Side-chain swaps in a nanobody and their predicted effects on binding

The target is the gamma-butyrobetaine hydroxylase-like N-terminal domain-containing protein.

Target sequence: MSQNFGSQHCPEEIKVKKAERRLDIRFEDGAEFQIPAELLRVESPSAEVQGHGPGEKTLVAGRSHVGIIAVEPVGNYAVKIVFDDLHDSGIYTWDCLYWLGASQDQIWREYEAALAAAGLSRHPNATSTQAAAPKQSGCGCGSGGKGGCG

Starting nanobody, numbered sequentially rather than by an antibody scheme: QVQLVESGGGLVQPGGSLRLSCAASGFNIEKYMMNWVRQPPGKGLEWVSGIAFKVRIITYADSVEGRFTIIRDNDKKMVYLQMTSLKTEDTAVYYCAKDEEPGRLIVGGEGEFDSEGQGTQVTVSS

Every structure and every effect on binding described here is computed, not measured.

Problem 1. Could you say whether swapping the binder's Ile106 to Tyr is predicted to favour binding?

Solution. Yes, the prediction is favourable. Ile106 only grazes the target's Ile69 and Ala70, whereas tyrosine rests against Ala70. A broad ring probably covers this small side chain better than a branched one can. The binder's Leu105 also settles against target Val71, though its Arg104 comes near the like-charged target Lys80. This variant becomes the baseline, the design on which further swaps are made.

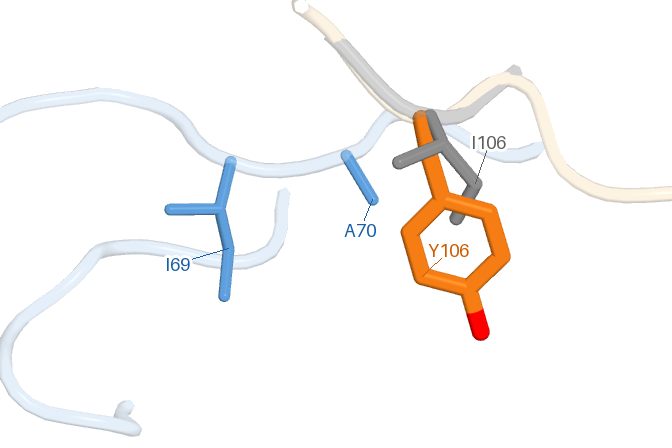
Ile106 to Tyr, with the old side chain in grey, the new in orange, and target Ile69 and Ala70 in blue. Here and below, any dashes link polar atoms that lie close in one sampled model; the discussion ignores those that don't recur across predictions.

Problem 2. If we changed the binder's Arg56 to Pro, should we expect an improvement?

Solution. No, expect no meaningful change. Arginine lies against target Glu13, and its backbone hydrogen-bonds to that of target Ile14. Proline keeps both interactions and also meets target Pro11 and Glu12, without apparent benefit. The long, charged side chain seems dispensable, but the baseline stays as it is.

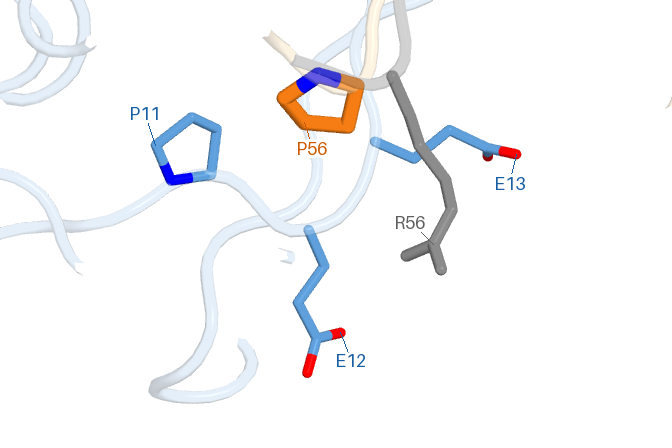
Arg56 to Pro, beside target Pro11, Glu12 and Glu13.

Problem 3. Does swapping the binder's Tyr106 to Phe improve predicted binding?

Solution. No, it is roughly neutral. Phenylalanine is tyrosine without the hydroxyl, and it leans on target Ala70 just as tyrosine does. This suggests that the ring supplies the benefit. The baseline keeps Tyr106.

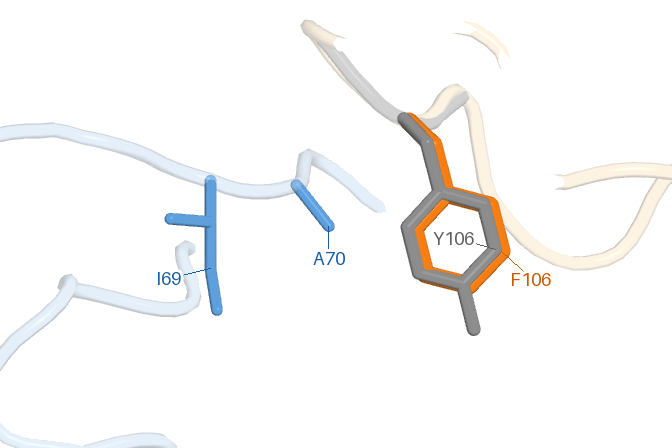
Tyr106 to Phe, beside target Ile69 and Ala70.

Problem 4. Briefly: what does binder Ile57 to Val do to modelled binding?

Solution. It impairs it. Ile57 makes a hydrophobic contact with target Ile14, and with valine the binder can no longer be placed reliably. Valine keeps the branching but is a carbon shorter, so it may fall short of the target's nonpolar surface. Ile57 stays.

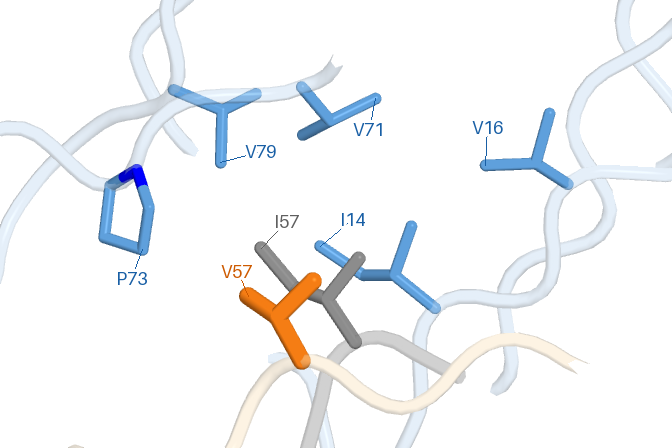
Ile57 to Val, with target Ile14, Val16, Val71, Pro73 and Val79.

Problem 5. Could you say whether binder Gly103 to Ala is a favourable swap for predicted binding?

Solution. No, it is unfavourable. Gly103 just brushes the target's Val71, Glu72 and Pro73, and the alanine variant's position is uncertain, so contacts do not explain the loss. The loop may need a backbone shape that glycine adopts more easily. Gly103 stays.

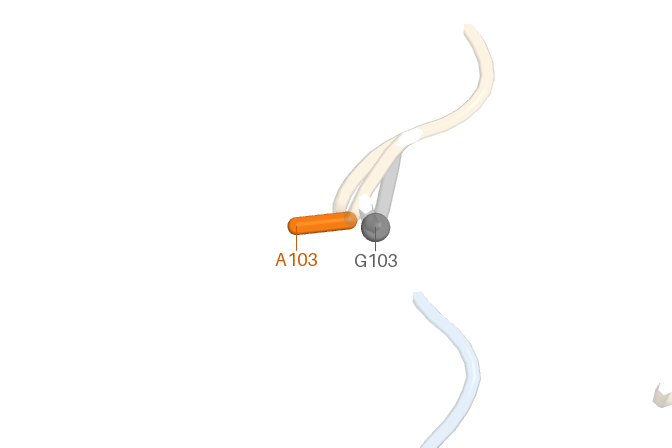
Gly103 to Ala, with no target residue close enough to be drawn.

Problem 6. If we changed the binder's Tyr106 to Ser, should we expect an improvement?

Solution. No, expect a large decline. Tyrosine covers target Ala70, while serine yields no dependable model of the complex. Serine offers a hydroxyl without a ring and fares badly where phenylalanine holds level, which again points to the ring as the useful part. Tyr106 stays.

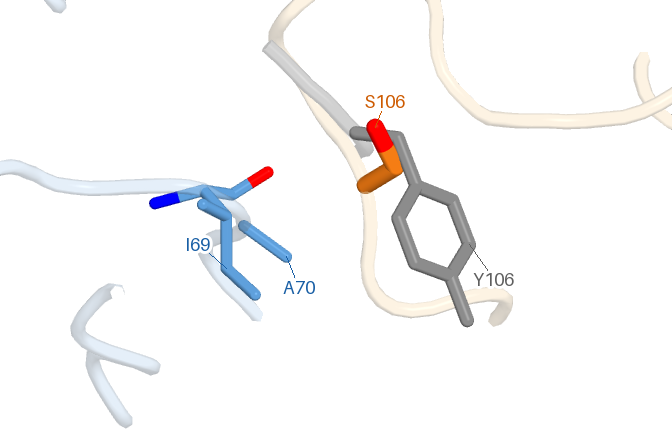
Tyr106 to Ser, overlaid on the baseline's pose, with target Ile69 and Ala70.

Problem 7. Does swapping the binder's Arg56 to Trp improve computed binding?

Solution. No, the prediction gets worse. Arginine touches target Glu13 and pairs its backbone with target Ile14, but with tryptophan the binding arrangement is in doubt. Since uncharged proline is tolerated, bulk is a likelier cause than lost charge. The baseline is unchanged.

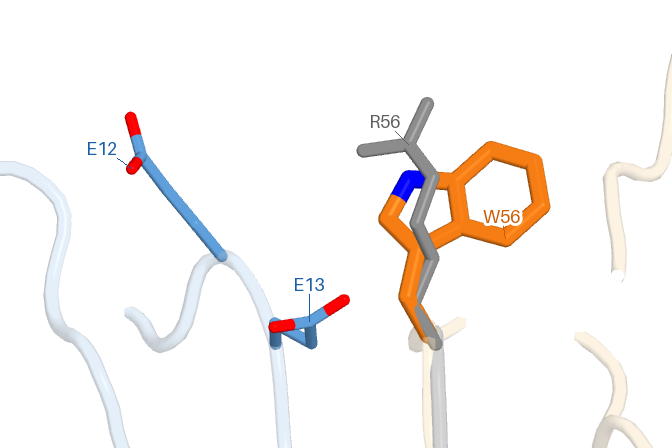
Arg56 to Trp, beside target Glu12 and Glu13.

Problem 8. Briefly: what does binder Val107 to Gln do to predicted binding?

Solution. It impairs it severely. Valine nestles among the target's Val16, Lys18 and Ile69 and shares a backbone hydrogen bond with Ile69. The glutamine variant cannot be positioned with any certainty. Its longer, polar side chain probably suits this largely nonpolar niche poorly. Val107 stays.

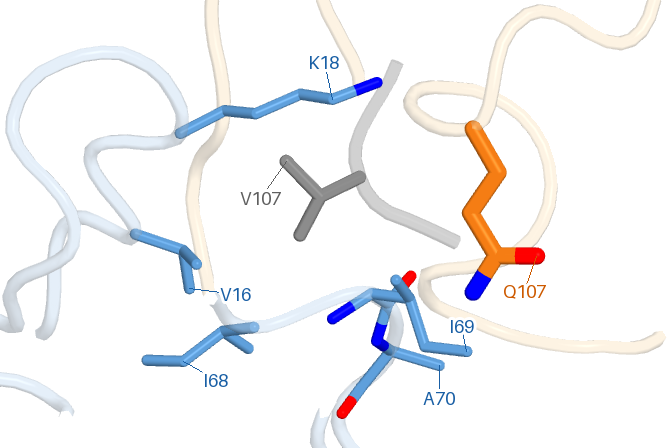
Val107 to Gln, overlaid on the baseline's pose, with target Val16, Lys18, Ile68, Ile69 and Ala70.

Problem 9. Could you say whether swapping the binder's Ala52 to Leu is expected to favour binding?

Solution. Yes, it is predicted to be favourable. Alanine scarcely reaches target Pro73, whereas leucine presses against its nonpolar ring, a plausible source of the gain. Elsewhere, binder Val107 gains contact with target Ile68, and binder Glu110 forms a salt bridge with target Lys18. In exchange, binder Met33 and Leu105 lose their packing against target Pro73 and Val71 respectively, and binder Glu65 loses its salt bridge to target Lys17. Leu52 joins the baseline.

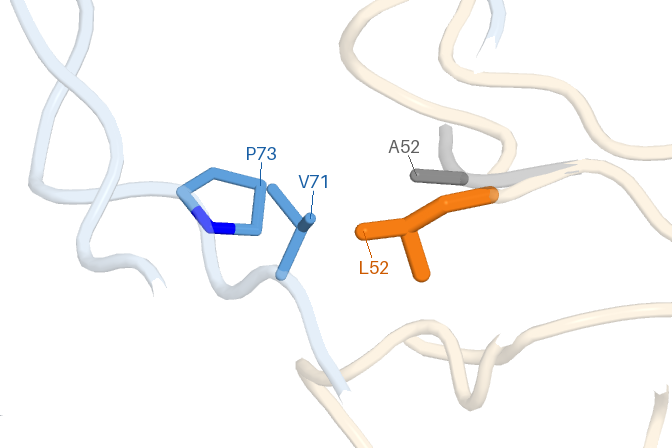
Ala52 to Leu, beside target Val71 and Pro73.

Problem 10. If we changed the binder's Arg56 to Pro with Leu52 in place, should we expect an improvement?

Solution. Yes, a large improvement is expected. Proline gives up arginine's contact with target Glu13 but keeps the backbone bond to target Ile14. Meanwhile, binder Lys54 meets target Pro73 and hydrogen-bonds to target Asn76 and the backbone of target Gly75. Proline restricts the backbone and may steady a useful loop shape. The same swap is neutral with Ala52, so its value appears to depend on Leu52. Pro56 joins the baseline.

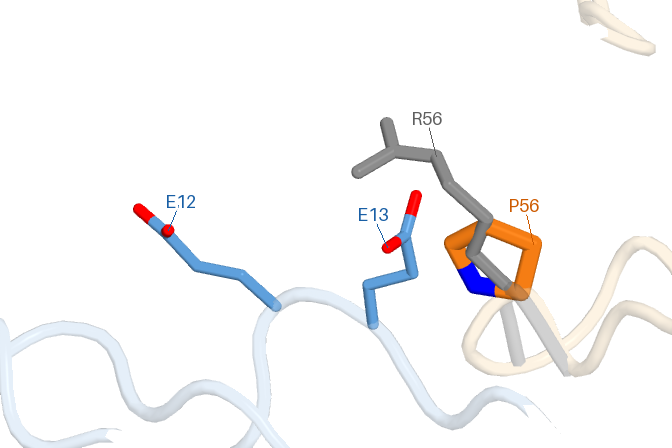
Arg56 to Pro, beside target Glu12 and Glu13.

Problem 11. Does swapping the binder's Ile58 to Val improve modelled binding?

Solution. No, it is about neutral. Both residues lie against target Glu13 and Lys15 and form backbone hydrogen bonds with target Ile14 and Val16. Both are also beta-branched and suit an extended strand, which may matter more here than length. Ile58 stays.

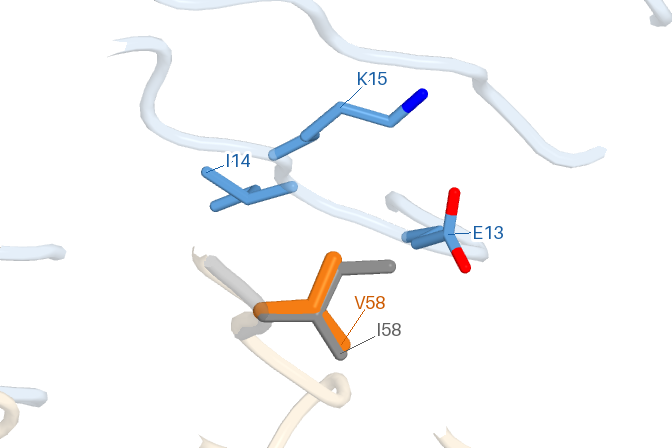
Ile58 to Val, beside target Glu13, Ile14 and Lys15.

Problem 12. Briefly: what does binder Gly108 to Glu do to predicted binding?

Solution. It impairs it. Glycine has only a glancing contact with target Lys18, while glutamate lies along that lysine and forms a salt bridge with it. These added contacts do not explain the decline. Perhaps losing glycine's backbone freedom, or stripping water from the charges, costs more than the pairing returns. Gly108 stays.

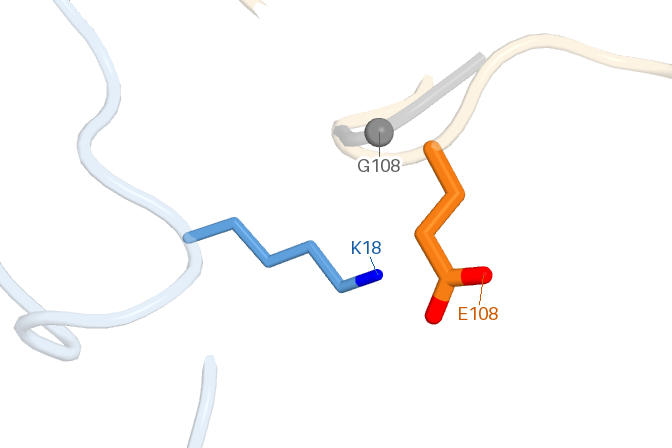
Gly108 to Glu, beside target Lys18.

Problem 13. Could you say whether binder Ile57 to Tyr is a favourable swap for computed binding?

Solution. No, it is strongly unfavourable. In this baseline Ile57 fits against the target's Ile14, Val71 and Pro73, and tyrosine leaves no trustworthy placement. A large ring with a polar tip probably cannot fit this hydrophobic patch. Ile57 stays.

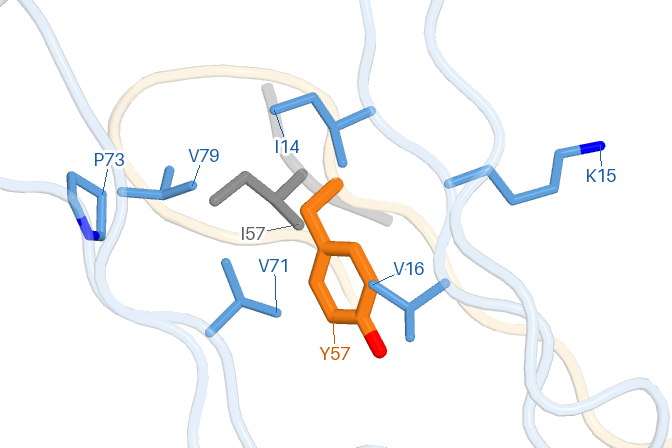
Ile57 to Tyr, overlaid on the baseline's pose, with target residues including Ile14, Val71 and Pro73.

Problem 14. If we changed the binder's Phe53 to Gly and Phe113 to Tyr together, should we expect an improvement?

Solution. Yes, an improvement is expected. Neither phenylalanine touches the target consistently, nor does Tyr113, and Gly53 only skims target Pro73. Binder Lys54 loses its contacts with target Pro73, Gly75 and Asn76, so those seem inessential. The contacts leave the gain unexplained, and neither swap can be credited alone. Both join the baseline.

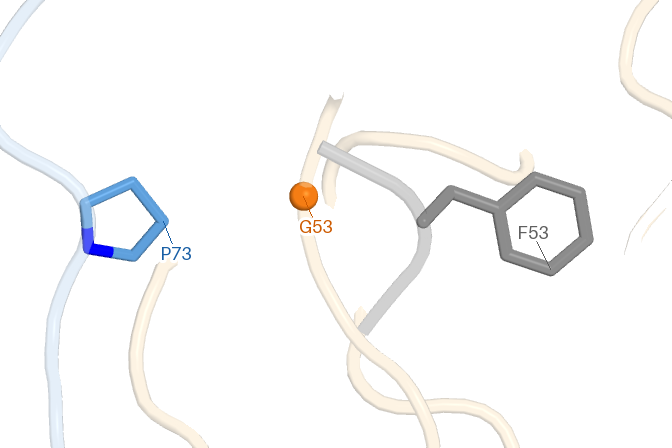
Phe53 to Gly, beside target Pro73.

Problem 15. Does swapping the binder's Val107 to Phe improve predicted binding?

Solution. No, it makes it much worse. Like valine, phenylalanine contacts the target's Val16, Lys18, Ile68 and Ile69, but the backbone hydrogen bond to Ile69 disappears. Binder Arg104 also stops resting against target Glu72, while binder Val55 picks up target Glu13. The ring probably wedges the backbones apart, so being hydrophobic appears insufficient here. Val107 stays.

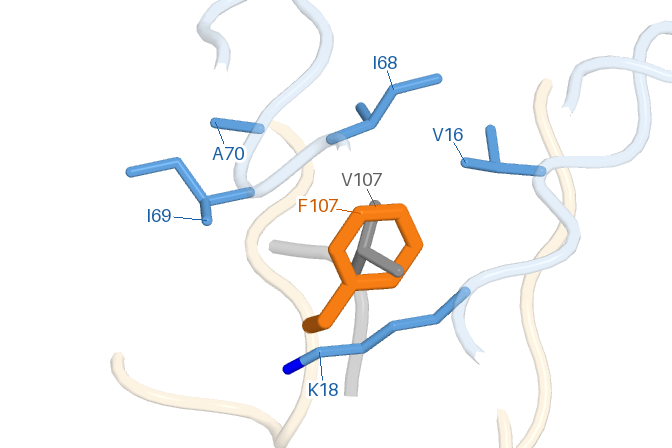
Val107 to Phe, with target Val16, Lys18, Ile68, Ile69 and Ala70.

Problem 16. Briefly: what does binder Ile58 to Val do to modelled binding now that Gly53 and Tyr113 are present?

Solution. It has essentially no effect. Valine keeps isoleucine's contact with target Glu13 and its backbone bonds to target Ile14 and Val16, and adds a contact with target Lys15. Once more, backbone pairing seems to count for more than side-chain length. Ile58 stays.

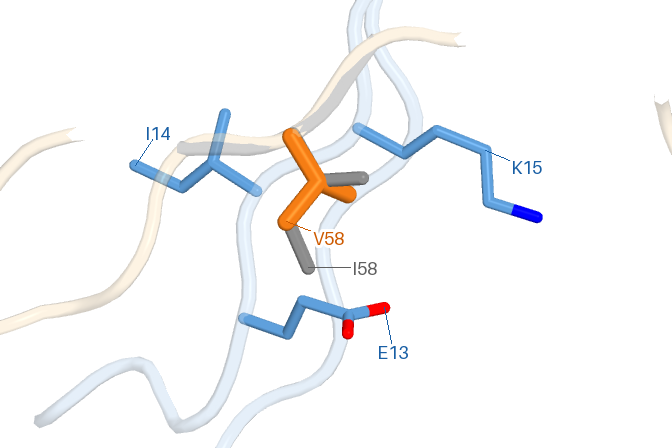
Ile58 to Val, with target Glu13, Ile14 and Lys15.

Problem 17. Could you say whether swapping the binder's Ile57 to His is predicted to favour binding?

Solution. No, it is very unfavourable. Isoleucine sits against target Ile14, Val71 and Pro73, whereas histidine gives no reliable bound structure. Its polar ring would probably lack hydrogen-bond partners among those side chains. Together with valine and tyrosine, this suggests a site selective for both size and nonpolar character. Ile57 stays.

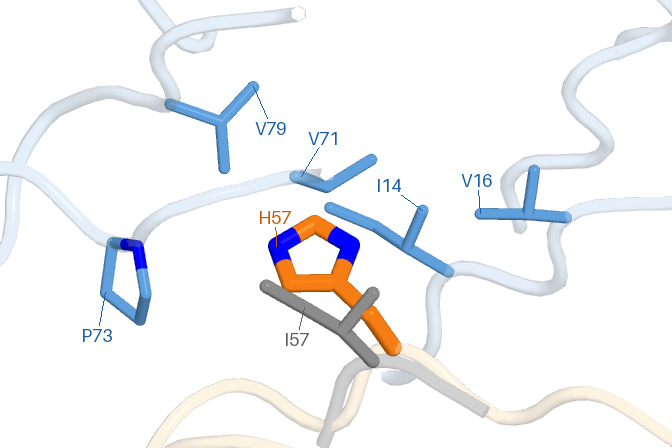
Ile57 to His, overlaid on the baseline's pose, with target Ile14, Val16, Val71, Pro73 and Val79.

The best design in the series carries Ala52 to Leu, Phe53 to Gly, Arg56 to Pro, Ile106 to Tyr and Phe113 to Tyr, and its predicted binding is far better than that of the start.

Its sequence: QVQLVESGGGLVQPGGSLRLSCAASGFNIEKYMMNWVRQPPGKGLEWVSGILGKVPIITYADSVEGRFTIIRDNDKKMVYLQMTSLKTEDTAVYYCAKDEEPGRLYVGGEGEYDSEGQGTQVTVSS

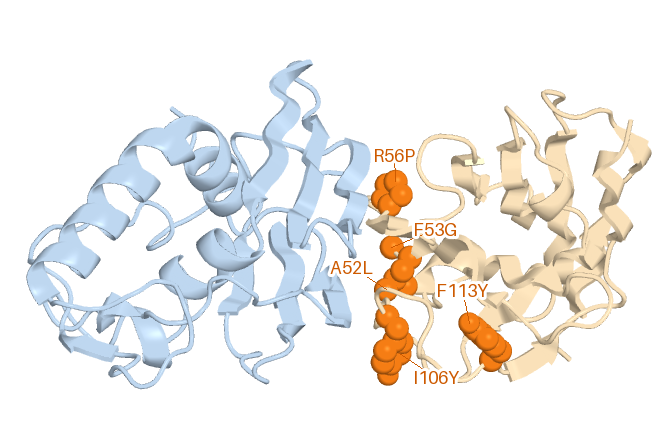
The final complex, with the target in pale blue, the binder in pale orange, and side chains that differ from the start as orange spheres.

The predictions favour a binder that pairs its backbone with two target strands. Binder residues 56 and 58 hydrogen-bond along target Ile14 and Val16, while binder residues 105 and 107 bond to target Val71 and Ile69. Salt bridges from binder Glu65 to target Lys15 and Lys17, and from binder Arg104 to target Glu72, accompany this pairing, as does binder Val55 against target Pro11, Ile14 and Trp94, though no swap tests these directly.

Among the binder's side chains, the predictions favour closely sized nonpolar ones: isoleucine at 57, valine at 107, and leucine at 52 to reach target Pro73. They also favour an aromatic ring at 106, proline at 56 alongside Leu52, and Gly53 with Tyr113 as a pair, while position 58 accepts isoleucine or valine. They argue against shortening Ile57 or giving it a ring, against glutamine or phenylalanine at 107, serine at 106 and tryptophan at 56, and against trading Gly103 for alanine or Gly108 for glutamate, even though the latter adds a salt bridge.